# Mutating a nanobody against a cyanobacterial acyltransferase

The target is an acyltransferase from Cyanobacteriota, or possibly one domain of it. The site examined here spans a helix, neighbouring strands and the loop at the end of the chain.

Target sequence: MQTAQDKKLRYQICCEKLPLAVYREVAAHLRQVEGVETGLIPQQSQHFDYTQSQVGGLWVEYSEQVNPGARQQVDRILAYYSDRFGPWEPS

Starting nanobody: EVQLVESGGGLVQTGDSLRLSCAASGSNDEIVLMAWFRQAPGKQRELVARVLLFSQKIYADFAKVRFTISRDTAKQTVYLQMSSLRPEDTAVYYCAVYQNRSSYWGQGTQVTVSS

Co-folded model of the target and the binder:
Amino acid sequence: MQTAQDKKLRYQICCEKLPLAVYREVAAHLRQVEGVETGLIPQQSQHFDYTQSQVGGLWVEYSEQVNPGARQQVDRILAYYSDRFGPWEPS
Amino acid sequence: EVQLVESGGGLVQTGDSLRLSCAASGSNDEIVLMAWFRQAPGKQRELVARVLLFSQKIYADFAKVRFTISRDTAKQTVYLQMSSLRPEDTAVYYCAVYQNRSSYWGQGTQVTVSS
């Protein structure tokens, strides 16, 4: 019975090899998805994997009225860049 | 707060298969990453496999051929299908999730592979 949520879904991710200019490109693409907000993050602390976040990251937030496919569209955008630049990590 | 319940471990023979399960509760779709780690006696805990959101899966070299991670978002559950098990796979297997800049760990499930 879990449906689209009234509360916001948000997360933070980084890619070790991703240049700042490409982070800006990713953010621009993500912002075009209806109901999605995003921004860049200054350098982040490490998580349980490994500690080497090179440069910033980005946060992603879905609005309460998010389009049902917005999460999937964001995932496709992120996958395009991970195929080229390496894996996304939680930050 | 996320709570994790692991299952599927046990004693098996070399060459057997096992499927580990880890159900997450206490939260919804904000779980960014689900992962399996293992720790053998006297060794450091090491990544086995992880999945970020729905599309990105990463495997340790030893797991790439023989193990498969998958995620069921409707059940908030991550699985580790292990095949062609070997004695060196003997370890406690831990489920881990990342949410809200925090990591949460299960209690671990023992996998023992005999000759």

Residues are numbered sequentially along each chain, without an antibody numbering scheme. All structures and binding outcomes are computer predictions, and none is measured. The starting nanobody, which the model cannot place reliably on the target, is the first lead. Each step mutates the current lead and is compared with it.

## Step 1: Positions 32, 54 and 58

The binder receives p.Val32Leu in CDR1, its first recognition loop, and p.Phe54Gln and p.Ile58Asn in CDR2. The old residues have no dependable contacts to describe.

The modelled interface improves greatly, and this variant becomes the current lead. Leu32 nestles against target Tyr11 and Pro90, while Gln54 grazes target Asp75 and Asn58 grazes Pro87. Leucine's longer reach and the two polar replacements may all help, but their shares cannot be separated.

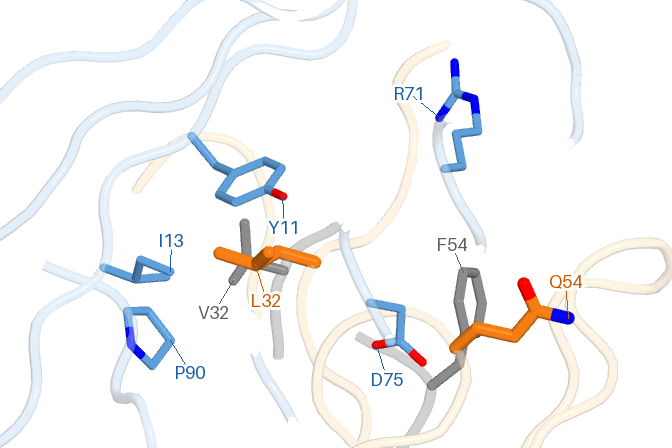
Binder p.Val32Leu and p.Phe54Gln near target Tyr11, Asp75 and Pro90, with old side chains gray, new ones orange and target residues blue. The close-ups each come from a single predicted structure, whose polar contacts are dashed; a bond that most other predictions lack is treated as absent in the text.

## Step 2: Positions 28, 30 and 55

Next come p.Asn28Lys and p.Glu30Asp in CDR1, with p.Ser55Gly in CDR2. Asn28 brushes target Lys7, Glu30 lies against target Leu9 and forms a salt bridge with Arg71, and Ser55 hydrogen-bonds to target Asp75 through backbone and side chain.

The variant comes out far behind in the prediction and has no reliable placement. Glycine removes the hydroxyl that bonds to Asp75, and Lys28 may repel target Lys7; either could contribute.

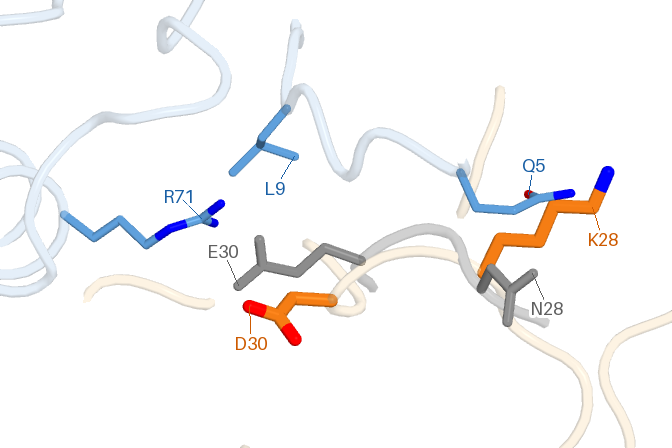
Binder p.Glu30Asp and p.Asn28Lys, overlaid on the earlier pose, near target Gln5, Leu9 and Arg71.

## Step 3: Positions 30, 50 and 52

This step combines p.Glu30Val with p.Arg50Phe and p.Leu52Tyr in CDR2. Glu30 pairs with target Arg71. Arg50 forms a salt bridge with target Glu89 and bonds to the backbone of Trp88, while Leu52 rests on target Trp88 and Pro90.

The set is predicted to be severely damaging, and the pose becomes uncertain. Two new aromatic rings may crowd the target's terminal loop, though no mutation is isolated.

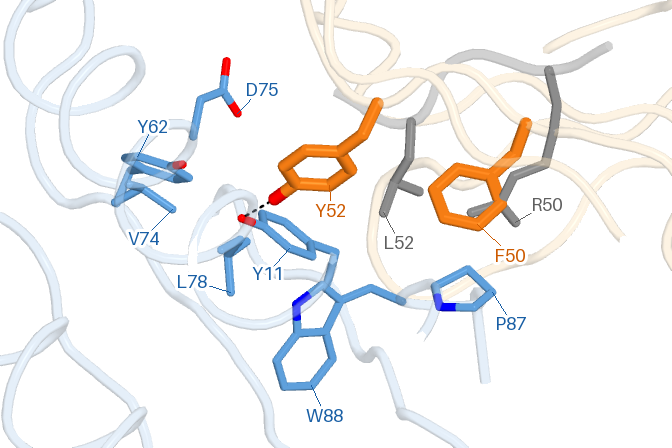
Binder p.Leu52Tyr and p.Arg50Phe near target Tyr11, Leu78, Pro87 and Trp88.

## Step 4: Positions 30, 50 and 55

Here p.Glu30Ser, p.Arg50Asn and p.Ser55Val replace the binder's partners for target Arg71, Glu89 and Asp75, respectively.

The changes are predicted to be tolerated, with no real gain, so the current lead stays. Ser30 skims target Leu9 and Arg10, Asn50 finds no lasting partner, and Val55 settles against target Asp75, Leu78 and Ala79. The pose shifts: binder Leu32 reaches target Ile13, and binder Gln56 leaves Leu78 and Ala79 for Pro87 and the Trp88 backbone. The new packing may offset the lost salt bridges.

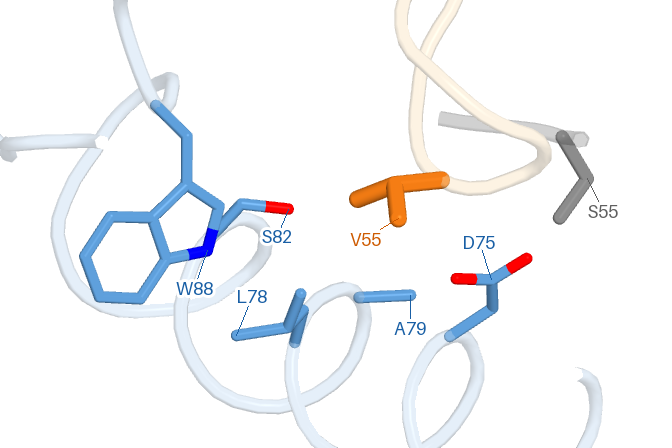
Binder p.Ser55Val near target Asp75, Leu78 and Ala79.

## Step 5: Positions 52, 54 and 58

CDR2 takes p.Leu52Phe, p.Gln54Phe and p.Asn58Tyr. Leu52 sits on target Trp88 and Pro90, while Gln54 and Asn58 lightly touch target Asp75 and Pro87.

The modelled interface deteriorates sharply, leaving no trustworthy pose. Positions 54 and 58 lose the amides acquired in step 1, and may be poorly suited to large rings.

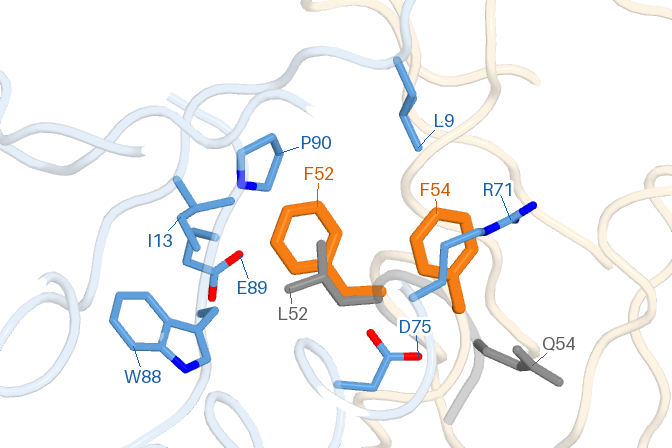
Binder p.Leu52Phe and p.Gln54Phe near target Arg71, Asp75, Trp88 and Pro90.

## Step 6: Positions 32, 55 and 56

The mutations are p.Leu32Met, p.Ser55Lys and, also in CDR2, p.Gln56Phe. Leu32 contacts target Tyr11 and Pro90. Ser55 and Gln56 both hydrogen-bond to target Asp75, and Gln56 also leans on Leu78 and Ala79.

This variant is far inferior by the score and cannot be placed with confidence. Lysine could in principle pair with Asp75, but two larger neighbours may not fit against the helix.

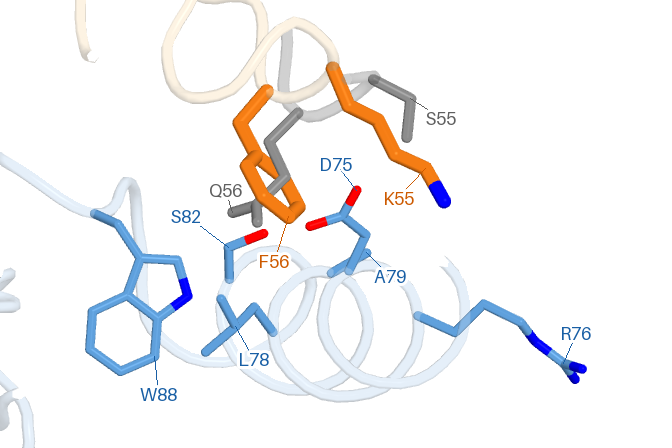
Binder p.Gln56Phe and p.Ser55Lys near target Asp75, Leu78 and Ala79.

## Step 7: Position 56

Alone, p.Gln56Ile replaces the glutamine that bonds to target Asp75 and lies over Leu78 and Ala79.

The mutation is predicted to boost binding and is carried forward. Ile56 fits against all three helix residues. Binder Asn58 gains a hydrogen bond to target Ser82, while binder Tyr98 loses contact with target Pro90. A compact, branched hydrocarbon apparently suits this nonpolar patch well enough to outweigh glutamine's lost hydrogen bond.

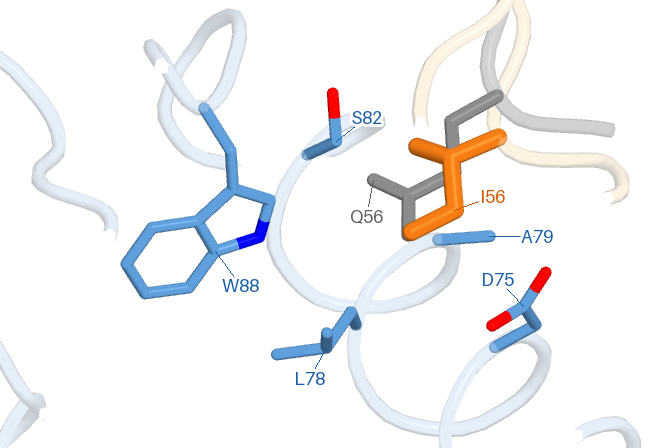
Binder p.Gln56Ile near target Asp75, Leu78 and Ala79.

## Step 8: Position 100

In CDR3, p.Asn100Gln lengthens a side chain that has no persistent target contact.

The prediction is essentially unchanged, and the current lead is kept. Gln100 finds no partner either, and binder Arg101 loses its hydrogen bond to the backbone of target Ser91, which therefore seems to matter little.

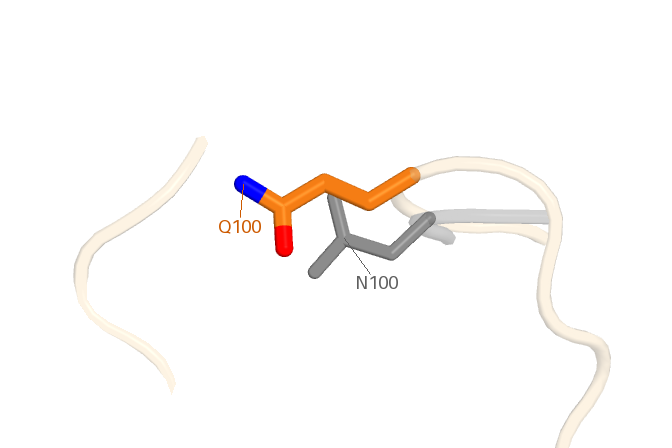
Binder p.Asn100Gln, with no target residue close enough to draw.

## Step 9: Positions 54, 56 and 101

This step brings p.Gln54His, p.Ile56Trp and, in CDR3, p.Arg101Leu. In the current lead, Gln54 touches target Arg71 and bonds through its backbone to Asp75. Ile56 covers the helix patch, and Arg101 bonds to the target Ser91 backbone.

Predicted binding diminishes steeply, and no dependable pose remains. Tryptophan may be too big for the space isoleucine fills, although the other mutations could share responsibility.

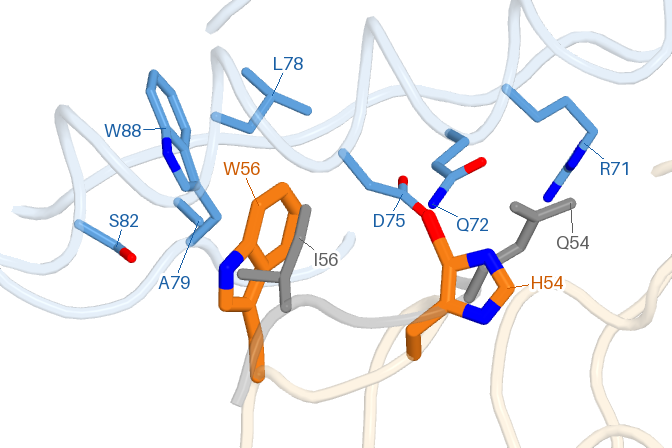
Binder p.Ile56Trp and p.Gln54His near target Arg71, Asp75, Leu78 and Ala79.

## Step 10: Positions 30, 32 and 101

Now p.Glu30Met, p.Leu32Asn and p.Arg101Lys are applied. Glu30 contacts target Leu9 and Arg71, Leu32 contacts Tyr11 and Pro90, and Arg101 reaches the Ser91 backbone.

The variant comes out behind in the prediction. None of the new residues holds a lasting contact. Polar asparagine is plausibly a poor substitute for leucine against tyrosine and proline rings.

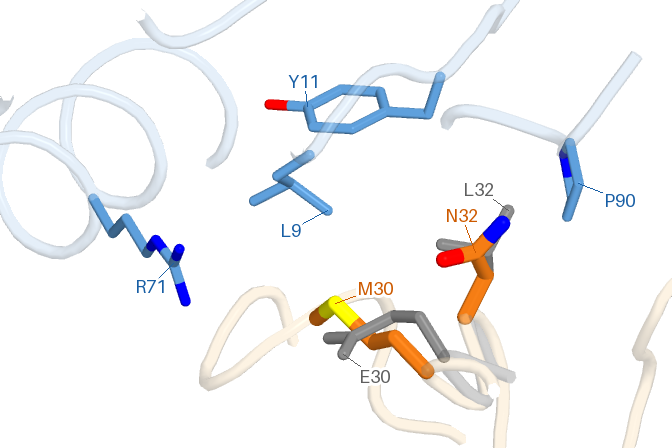
Binder p.Glu30Met and p.Leu32Asn near target Leu9, Tyr11, Arg71 and Pro90.

## Step 11: Position 52

The single mutation p.Leu52Ser changes the residue resting on target Trp88 and Pro90.

It is predicted to be highly damaging, and the model no longer settles on a pose. This loss belongs to position 52 alone. Small, polar serine probably leaves the two rings without the hydrophobic cover that anchors the binder.

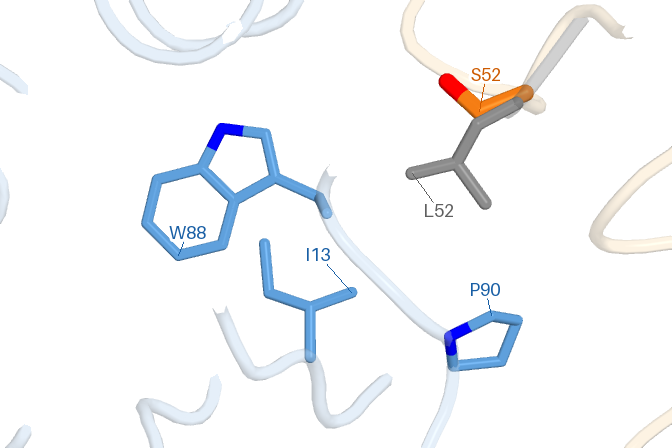
Binder p.Leu52Ser, overlaid on the earlier pose, near target Ile13, Trp88 and Pro90.

## Step 12: Positions 54, 55 and 58

CDR2 receives p.Gln54Glu, p.Ser55Tyr and p.Asn58His. Gln54 and Ser55 both bond to target Asp75, while Asn58 bonds to target Ser82 and touches Pro87.

The modelled interface deteriorates greatly, although a pose survives. His58 keeps asparagine's contacts, and Tyr55 bonds to target Gln72 and lies against Gln72 and Asp75. Glu54 retains the backbone bond but puts a negative charge beside Asp75. That repulsion, and the loss of serine's bonds, are likely costs.

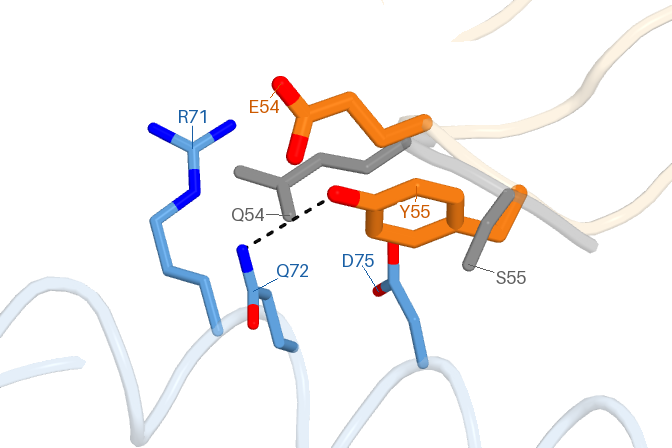
Binder p.Ser55Tyr and p.Gln54Glu near target Arg71, Gln72 and Asp75.

## Step 13: Positions 32, 55 and 56

With p.Leu32Asp, p.Ser55Lys and p.Ile56Met, the binder alters its contact with target Tyr11 and Pro90, its serine bonds to Asp75, and its packing over Leu78 and Ala79.

The result is far inferior by the score, with no credible placement. Burying aspartate against nonpolar rings would be costly, and Lys55 again appears in a losing combination.

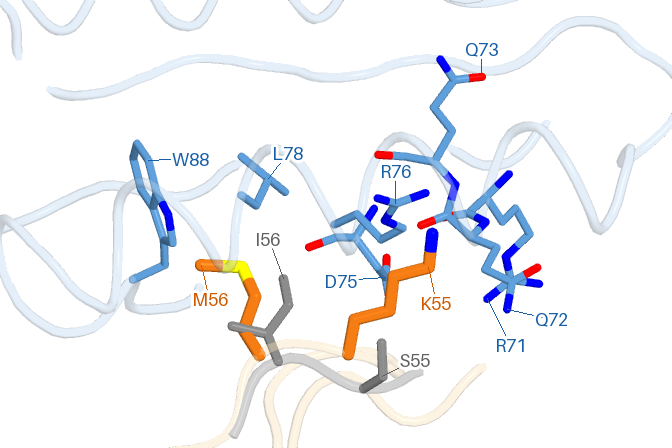
Binder p.Ile56Met and p.Ser55Lys, overlaid on the earlier pose, near target Asp75, Leu78 and Trp88.

## Step 14: Positions 30, 100 and 101

This step joins p.Glu30Pro, p.Asn100Gln and p.Arg101Phe. Glu30 touches target Leu9 and pairs with Arg71, Asn100 has no regular partner, and Arg101 bonds to the target Ser91 backbone.

The combination is predicted to be advantageous and becomes the current lead. Pro30 keeps the Leu9 contact without the salt bridge, and Phe101 only grazes Ser91. Gln100 now lies against target Gln12 and bonds to its backbone. Since p.Asn100Gln alone made no difference, the gain seems to need at least one companion, perhaps through proline stiffening CDR1 or phenylalanine repositioning CDR3.

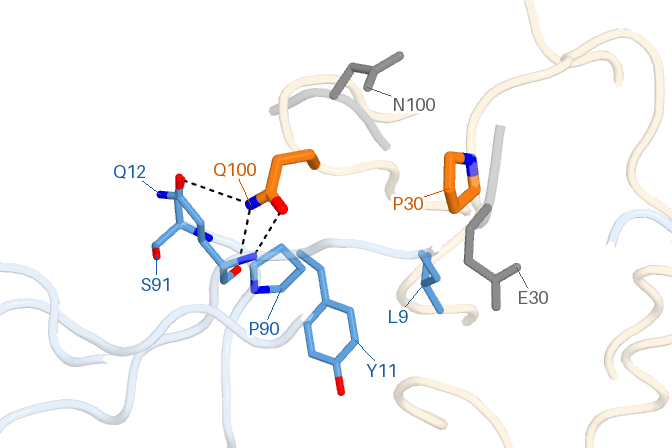
Binder p.Asn100Gln and p.Glu30Pro, with the old binder overlaid on the new pose, near target Leu9, Tyr11 and Gln12.

## Step 15: Positions 28, 52 and 99

The mutations are p.Asn28Asp, p.Leu52Phe and, in CDR3, p.Gln99Leu. Asn28 now has no stable contact, Leu52 rests on target Trp88 and Pro90, and Gln99 brushes Pro90.

The variant comes out level in the prediction and is not adopted. Asp28 stays unengaged, and Leu99 still only brushes Pro90. Phe52 spreads over target Ile13, Trp88, Glu89 and Pro90, while binder Leu33 loses its Pro90 contact, possibly an even trade. Phenylalanine can thus fit here, so step 5 may have suffered from its other mutations.

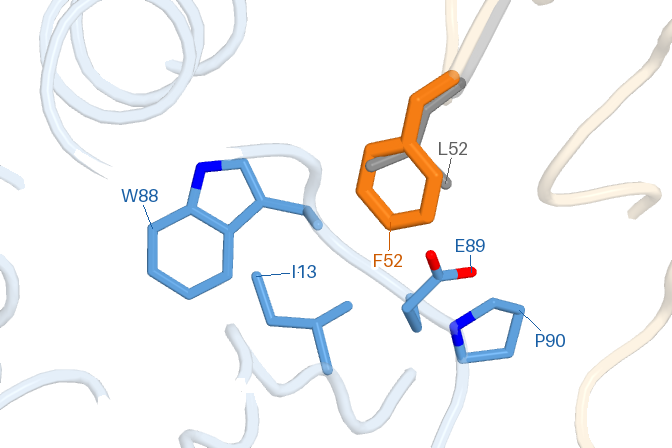
Binder p.Leu52Phe near target Ile13, Trp88, Glu89 and Pro90.

## Step 16: Positions 32, 33 and 58

Here p.Leu32Pro and p.Leu33Val in CDR1 accompany p.Asn58Thr. Both leucines contact target Pro90, Leu32 also meets Tyr11, and Asn58 engages target Ser82 and Pro87.

The set is predicted to diminish binding drastically, leaving the pose unresolved. All three replacements have less reach, and proline may also distort CDR1.

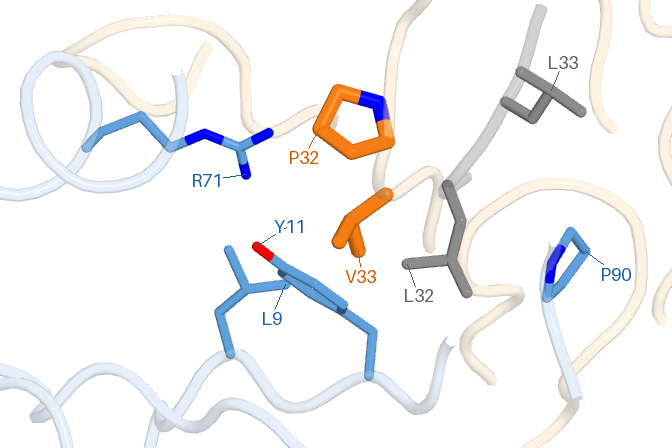
Binder p.Leu32Pro and p.Leu33Val near target Leu9, Tyr11 and Pro90.

## The resulting design and what the target favors

The best design comes from step 14 and carries p.Glu30Pro, p.Val32Leu, p.Phe54Gln, p.Gln56Ile, p.Ile58Asn, p.Asn100Gln and p.Arg101Phe. It is far superior to the start by the score, with a confidently modelled interface.

Final nanobody: EVQLVESGGGLVQTGDSLRLSCAASGSNDPILLMAWFRQAPGKQRELVARVLLQSIKNYADFAKVRFTISRDTAKQTVYLQMSSLRPEDTAVYYCAVYQQFSSYWGQGTQVTVSS

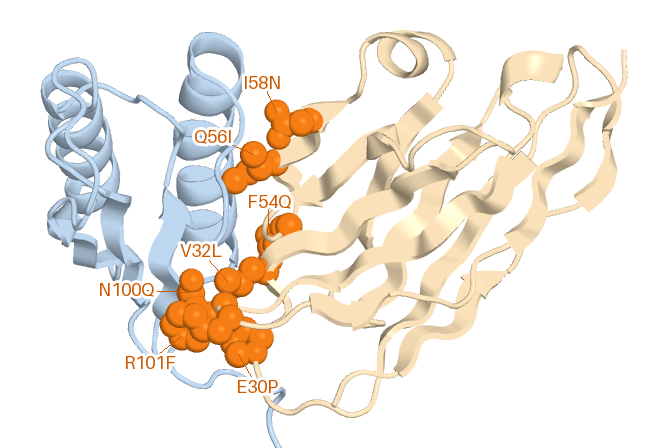
The final complex, with the target pale blue, the binder pale orange and side chains that differ from the start as orange spheres.

The predictions favor hydrophobic cover over target Tyr11, Trp88 and Pro90, supplied by binder leucines 32, 33, 52 and 53. Position 52 accepts leucine or, in one setting, phenylalanine. On the helix, they favor Ile56 over target Leu78 and Ala79, with uncharged Gln54 and small Ser55 bonding to Asp75, and Asn58 bonding to Ser82. Along the strand, binder Pro30 meets target Leu9 and Gln100 meets Gln12. Binder Arg50 pairs with target Glu89, though step 4 suggests salt bridges can be traded for packing.

The clearest thing to avoid is a small polar residue at binder position 52. With less certainty, since these mutations come in groups, the predictions also disfavor replacing Leu32, placing a negative charge beside target Asp75, and putting bulky side chains at binder positions 54 to 56.